A nanobody against a PDZ domain of Drosophila InaD

The starting design was a 118-residue nanobody that sat against strands and loops of a PDZ domain from Drosophila melanogaster Inactivation-no-after-potential D protein (InaD), making contact mostly through CDR2. All structures and binding effects here are model predictions, and experiments might show something different.

Target sequence: MVTLDKTGKKSFGICIVRGEVKDSPNTKTTGIFIKGIVPDSPAHLCGRLKVGDRILSLNGKDVRNSTEQAVIDLIKEADFKIELEIQTFD

Starting nanobody: ELQLVESGGGLVQAGGSLTVSCAASGRTSSIKVMGWSRQAPGKERELVAVIVNGIILFYADTVKGRFTISRDNAKNTLYLQMNSLKPEDTAMYYCAANRVLSADFAYWGQGTQVTVSG

Predicted starting complex, target first:
């Protein structure tokens, strides 16, 4: 669980995309992934997020099957804090 | 040191297909992220496709459904299969890589030209 606070900042500094996990031939898994982190943003300074991390939930809402735009809208609707459940791939 | 060399560019008609390749040599075992970026004349470079840890794939909206990134680990080669090509896909295509989990790539090839005539 990662919490970002943008108080005094323009944005949280995460860029997202709906991406794919390379699966077996029988299954294709998709999700919301971090594709970029804005330098000097809350996301960058927290040091707990990186490109390729999957967002499982945002402020308690499951976003595994959400569109990119739905997640962008949730981020815009948030006040100065968001709480992210993250799946990391090594 | 890590070197990236692109090949396979050329002239293709709109609606056609083309595969570009990127051969990686040197210390390739520590590569975490690879991808393709492109730069059209007079435009800024744009990220086209990314493969993270060899398992997570994502694409720019402008190419989704038409382009496929893949990597052949045995040959240390990254591919971009481009289908349903459009004149607006005309650009210099660059292979890029990073040893950390960031798409702010640290290593770049010289590029290969793809020209789509309409």
């Amino acid at each position: 669980m990662v919490t970002l606070d943008k108080t005094g900042k323009k944005s949280f500094g995460i860029c997202i995309v709906r991406g794919e996990v390379k699966d077996s031939p029988n299954t294709k898994t998709t999700g919301i992934f971090i594709k970029g982190i804005v330098p000097d943003s809350p996301a960058h300074l927290c040091g707990r997020l990186k490109v390729g991390d999957r967002i499982l939930s945002l402020n308690g809402k499951d976003v595994r099957n959400s569109t990119e735009q739905a997640v962008i809208d949730l981020i815009k609707e948030a006040d100065f804090k968001i709480e992210l459940e993250i799946q990391t791939f090594d | 040191e890590l070197q990236l060399v692109e090949s396979g560019g050329g002239l293709v008609q709109a609606g056609g297909s083309l595969t570009v390749s990127c051969a990686a040599s040197g210390r390739t075992s520590s590569i975490k992220v690879m991808g393709w970026s492109r730069q059209a004349p007079g435009k800024e470079r744009e990220l086209v496709a990314v493969i993270v840890n060899g398992i997570i794939l994502f694409y720019a909206d402008t190419v989704k459904g038409r382009f496929t990134i893949s990597r052949d680990n045995a040959k240390n080669t990254l591919y971009l299969q481009m289908n349903s090509l459009k004149p607006e896909d005309t650009a210099m295509y660059y292979c890029a890589a990073n040893r950390v989990l960031s798409a702010d790539f640290a290593y770049w090839g010289q590029g290969t030209q793809v020209t789509v005539s309409g």

Numbering runs sequentially along each chain and follows no antibody scheme. In CDR2, I55 and L57 made backbone-to-backbone hydrogen bonds with target K22 and E20, respectively, while N53 hydrogen-bonded to the backbone of target F89. Around these bonds, V52 rested on target V51, I55 on target F89, I56 on target F33 and F89, and F58 on target V17 and K35. In the framework, K64 formed a salt bridge with E68 on a target helix, with the nanobody's like-charged D61 close by. From CDR3, L101 lay against target K50. Each variant was compared with the parent sequence, meaning the best design up to that point.

The predicted outcome of L101Y, in CDR3, was a large loss of binding. Leucine had leaned on target K50, but with tyrosine the nanobody could not be placed reliably, so there were no new contacts to explain the loss. The starting design remained the parent sequence.

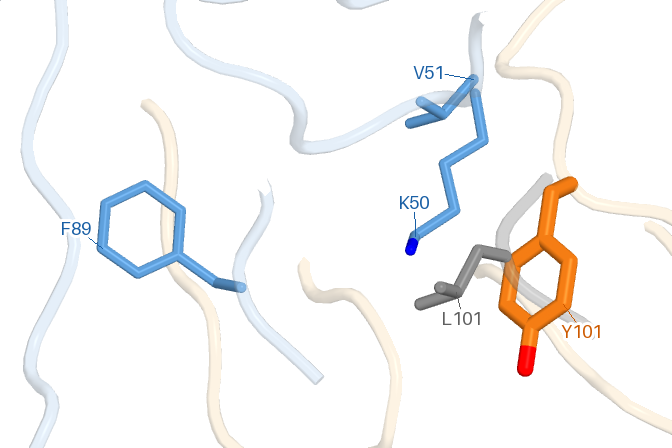
L101Y near target K50, V51 and F89, with the old side chain in gray, the new one in orange and target residues in blue. Only one of the repeated predictions is pictured each time, with dashes for its possible hydrogen bonds; the text counts only contacts that most of the models share.

For F58I, in CDR2, the prediction was a loss of affinity. The phenylalanine ring had covered target V17 and K35, and the variant gave no dependable complex. A smaller, branched side chain probably could not cover the same stretch of strand surface. F58 stayed.

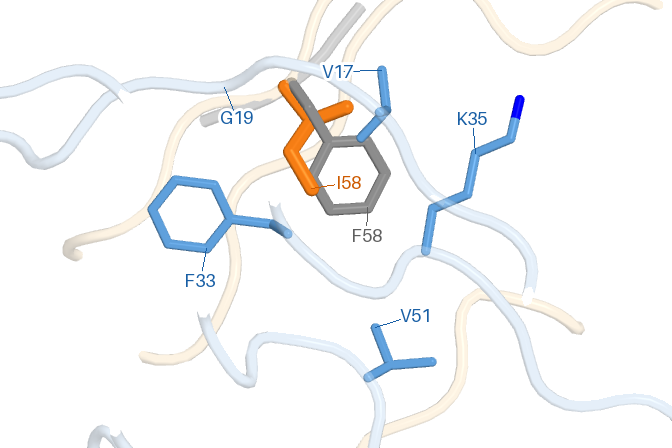
F58I with target V17, F33, K35 and V51.

Benchmarked against the parent sequence, the L57T variant ranked higher for predicted binding. This CDR2 position kept its backbone hydrogen bond to target E20, and nearby I55 picked up a contact with target V21. Threonine favors an extended backbone, so it may have helped this segment lie along the target strand. T57 was carried forward.

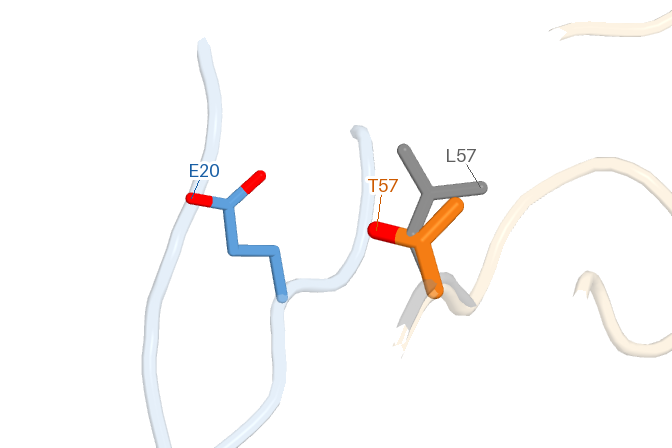
L57T beside target E20.

V52I, in CDR2, was expected to weaken binding. In the parent sequence, valine now only grazed target V51 and G52, whereas isoleucine pressed against target K35 and V51. However, the nanobody shifted: I55 lost its backbone bond to target K22, and both I55 and I56 came away from target F89. The extra methyl group apparently bought local contact at the expense of the rest of the loop, and valine was kept.

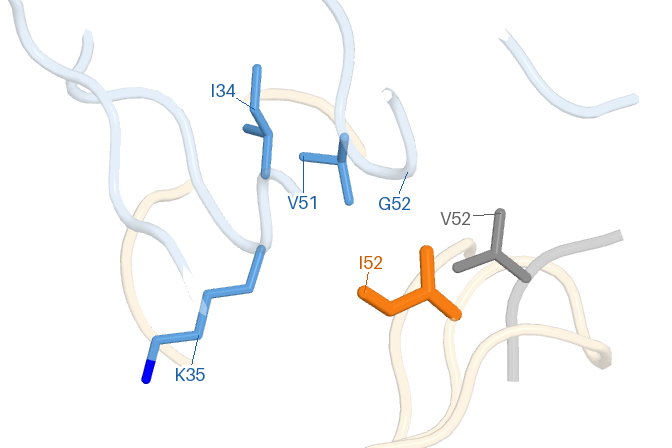
V52I among target I34, K35, V51 and G52.

A103L, in CDR3, seemed from the prediction to help binding greatly. Alanine had scarcely reached target K35 and V51, while leucine settled against K35. Lysine carries a long hydrocarbon stem beneath its charge, which plausibly offered a good surface to a larger nonpolar side chain. L103 joined T57 in the parent sequence.

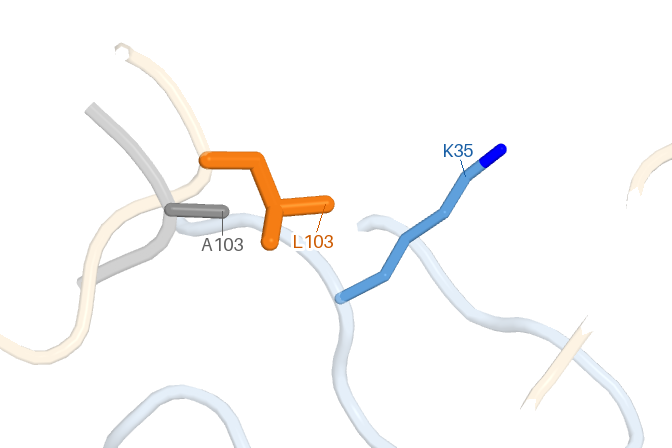
A103L beside target K35.

The computed outcome of L103Q was a large loss of binding. Glutamine only brushed target K35, where leucine had made solid contact. Since the two are of broadly similar size, the position seemed to need nonpolar character as well as more reach than alanine had. Leucine stayed.

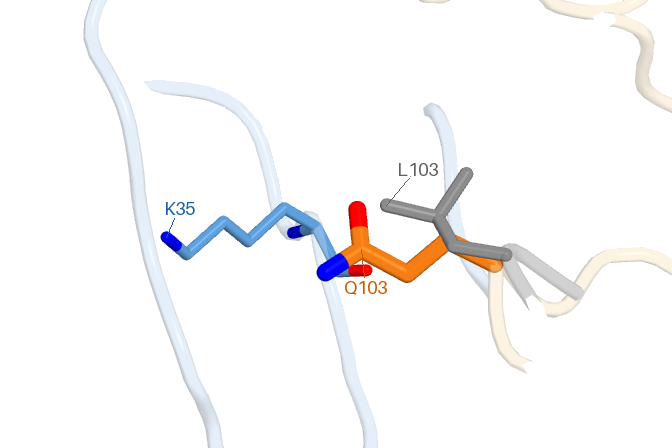
L103Q beside target K35.

For V52W, the prediction was a steep drop in affinity. Valine had sat at the fringe of target V51 and G52, and the tryptophan variant had no trustworthy placement. Taken with the isoleucine result, this suggested that the light contact at position 52 did not mean there was room to fill. The swap was dropped.

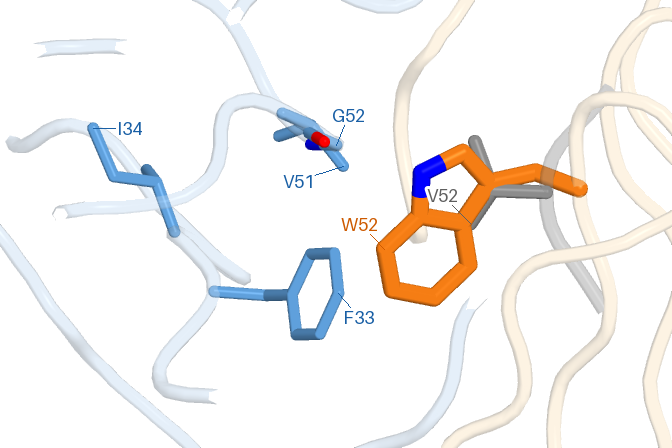
V52W laid onto the parent sequence's pose, with target F33, I34, V51 and G52.

Set against the parent sequence, the F58Y variant ranked far lower for predicted binding. The swap added only a hydroxyl to the ring lying on target V17 and K35, yet the binding arrangement became uncertain. That hydroxyl may have been crowded or buried without a partner, though no reliable structure was available to show it. Phenylalanine was retained.

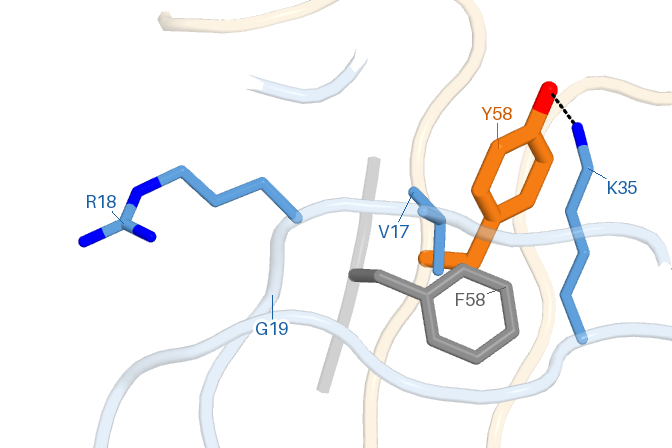
F58Y with target V17, R18, G19 and K35.

F58R was expected to weaken binding severely. No convincing complex emerged once arginine replaced the ring on target V17 and K35. A flexible, positively charged side chain would likely be a poor match for a valine and a lysine, and the parent sequence stood.

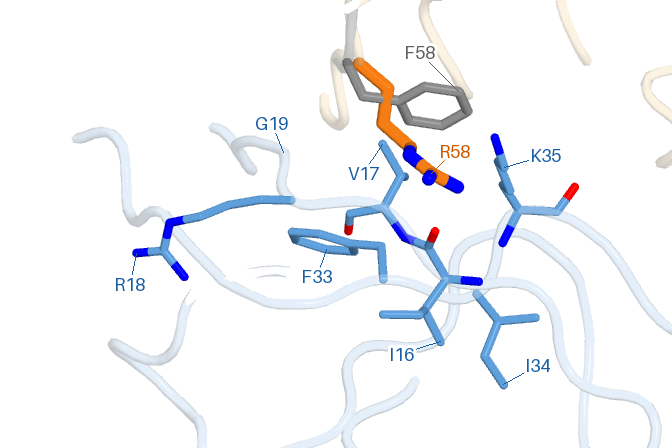
F58R laid onto the parent sequence's pose, with target V17, R18, F33 and K35.

I55F, in CDR2, appeared to hurt modelled binding badly. Isoleucine had touched target V21 and F89 while its backbone bonded to target K22, and with phenylalanine the nanobody's position was unresolved. A compact, beta-branched residue may have suited this strand pairing better than a ring did. I55 stayed.

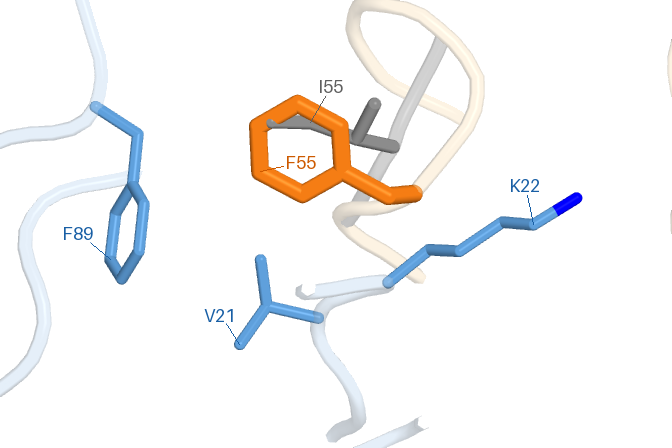
I55F laid onto the parent sequence's pose, with target V21, K22 and F89.

The predicted outcome of I55W was a large loss of binding. Tryptophan preserved the backbone bond to target K22 but gave up the side-chain contacts with target V21 and F89. The hydrogen bond alone was apparently not enough, and neither aromatic residue could stand in for isoleucine, which was kept.

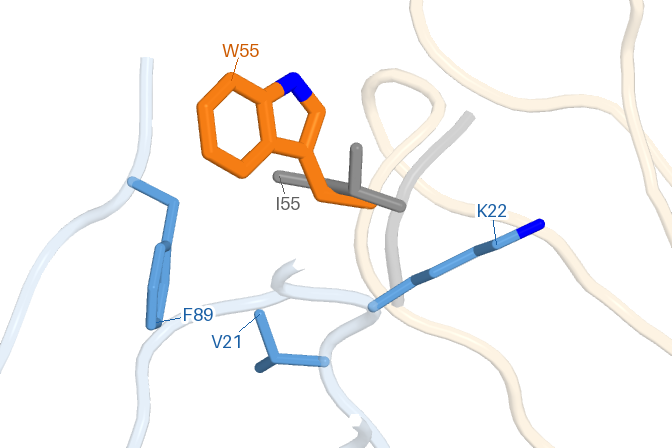
I55W with target V21, K22 and F89.

For L101Y, now made alongside T57 and L103, the prediction was a gain of affinity. Tyrosine lay against target K50 as leucine had, and the nanobody's L103 gained a contact with target V51. The same swap had fared very poorly in the starting design, where position 103 was alanine. Tyrosine may therefore have helped by seating L103, although the two backgrounds also differed at position 57, so the reversal could not be assigned to L103 alone. Y101 was carried forward.

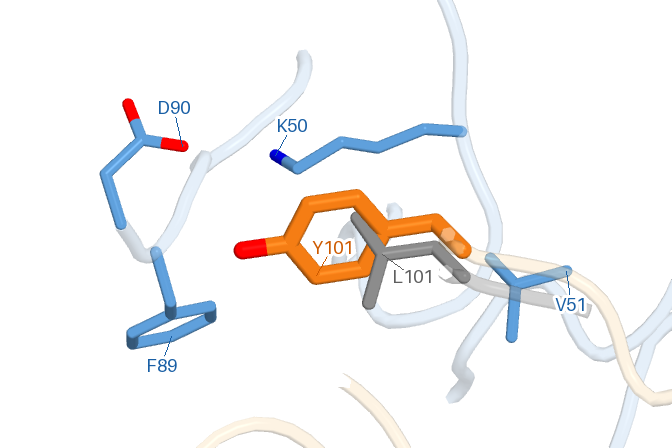
L101Y with target K50, V51, F89 and D90.

Compared with the parent sequence, the I56F variant in CDR2 ranked far lower for computed binding. Isoleucine had by now nestled among target V21, F33, G52 and F89, and phenylalanine traded F89 for target G19. The nanobody's V52, N53 and Y101 came into contact with target F89, but N53 lost its hydrogen bond to that residue's backbone and I55 lost touch with it. L103 also left target V51. The ring seemed to force a rearrangement whose new contacts did not repay those lost, so I56 stayed.

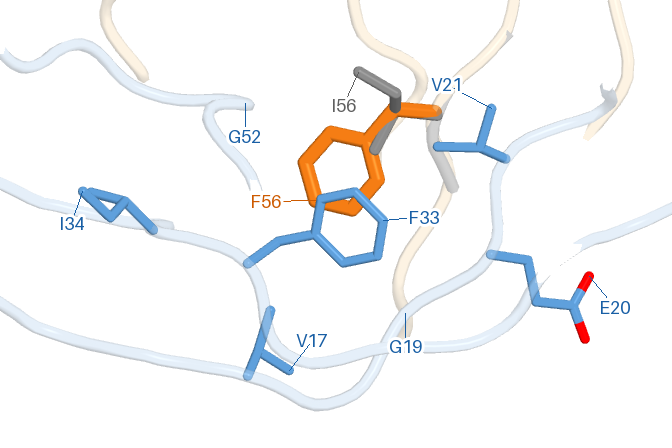
I56F among target G19, V21, F33 and G52.

I56K was expected to weaken binding sharply. Isoleucine's place among target V21, F33, G52 and F89 was largely nonpolar, and the lysine variant yielded no credible binding geometry. The cost of burying a charge there was a likely reason. The swap was not kept.

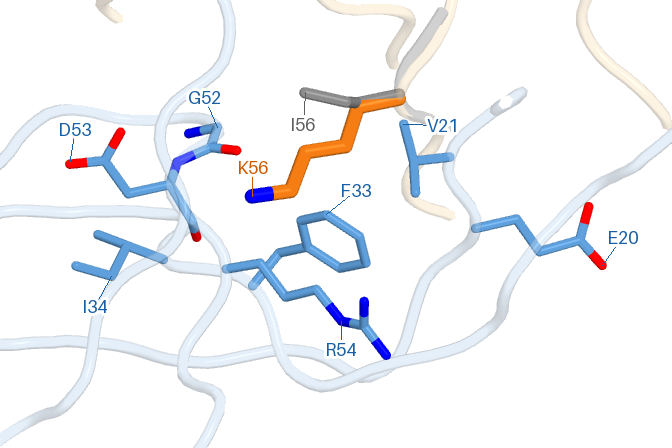
I56K laid onto the parent sequence's pose, with target V21, F33, G52 and D53.

F58I, this time in the presence of T57, Y101 and L103, seemed to hurt predicted binding greatly. Isoleucine held on to target V17 but no longer reached target K35. The nanobody's Y101 gained a contact with target V51, while framework D61 and K64 both parted from target E68, removing a likely repulsion together with the salt bridge. The swap had thus fared poorly in both backgrounds, consistent with a need for the full ring, and F58 remained.

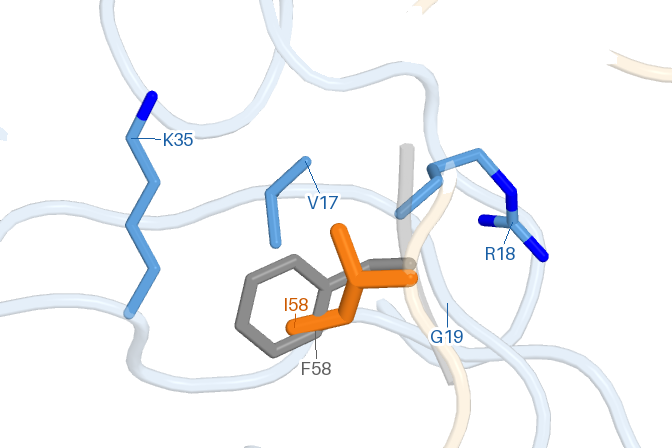
F58I with target V17, R18, G19 and K35.

The modelled outcome of Y101I was a large loss of binding. Isoleucine kept the contact with target K50 and even added target V51, so the contacts alone did not explain the result. A flat aromatic face may have suited the lysine better than either aliphatic side chain did in this background. Tyrosine was retained.

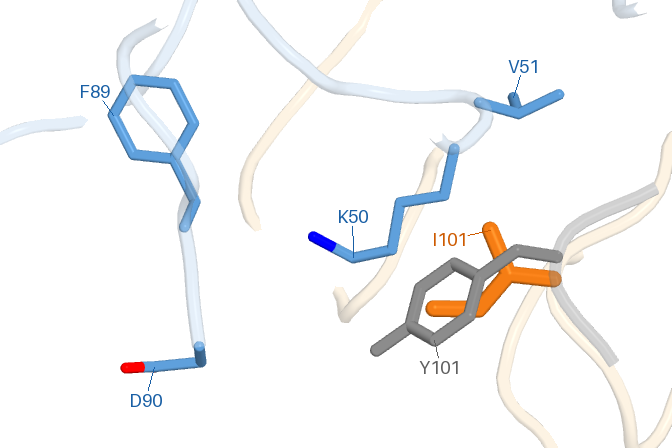
Y101I with target K50, V51, F89 and D90.

The best design overall carried L57T, L101Y and A103L. It ranked far above the start for predicted binding, and its interface was modelled with confidence.

Final nanobody: ELQLVESGGGLVQAGGSLTVSCAASGRTSSIKVMGWSRQAPGKERELVAVIVNGIITFYADTVKGRFTISRDNAKNTLYLQMNSLKPEDTAMYYCAANRVYSLDFAYWGQGTQVTVSG

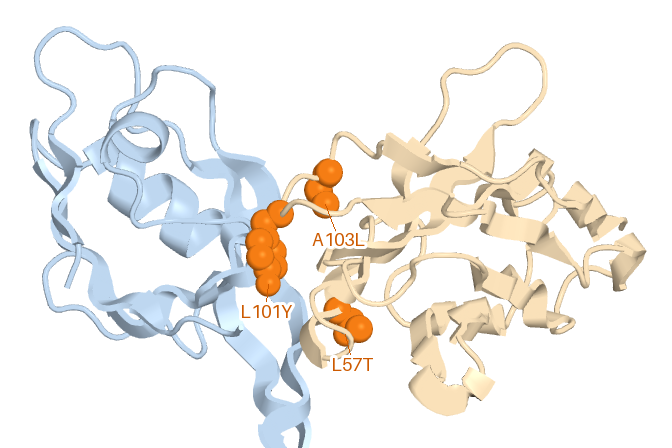
The whole final complex, with the target in pale blue, the nanobody in pale orange and the side chains that differ from the start as orange spheres.

For this target, the predictions favored a CDR2 that paired its backbone with target E20 and K22 and presented closely fitting nonpolar side chains. That meant isoleucine at 55 against target V21 and F89, isoleucine at 56 among target V21, F33, G52 and F89, and phenylalanine at 58 across target V17 and K35. Threonine was preferred to leucine at 57, and valine to larger residues at 52. In CDR3, they favored leucine at 103 against target K35 and V51, and tyrosine at 101 against target K50, the latter only once T57 and L103 were present. The hydrogen bond from N53 and the salt bridge from K64 persisted in the best design, though neither position was varied.

The predictions argued against extra bulk at 52, aromatic rings at 55 or 56, positive charge at 56 or 58, isoleucine or tyrosine at 58, a small or polar residue at 103, and isoleucine at 101. Above all, they favored adding contact through CDR3 while preserving the fit of CDR2 along the target strand.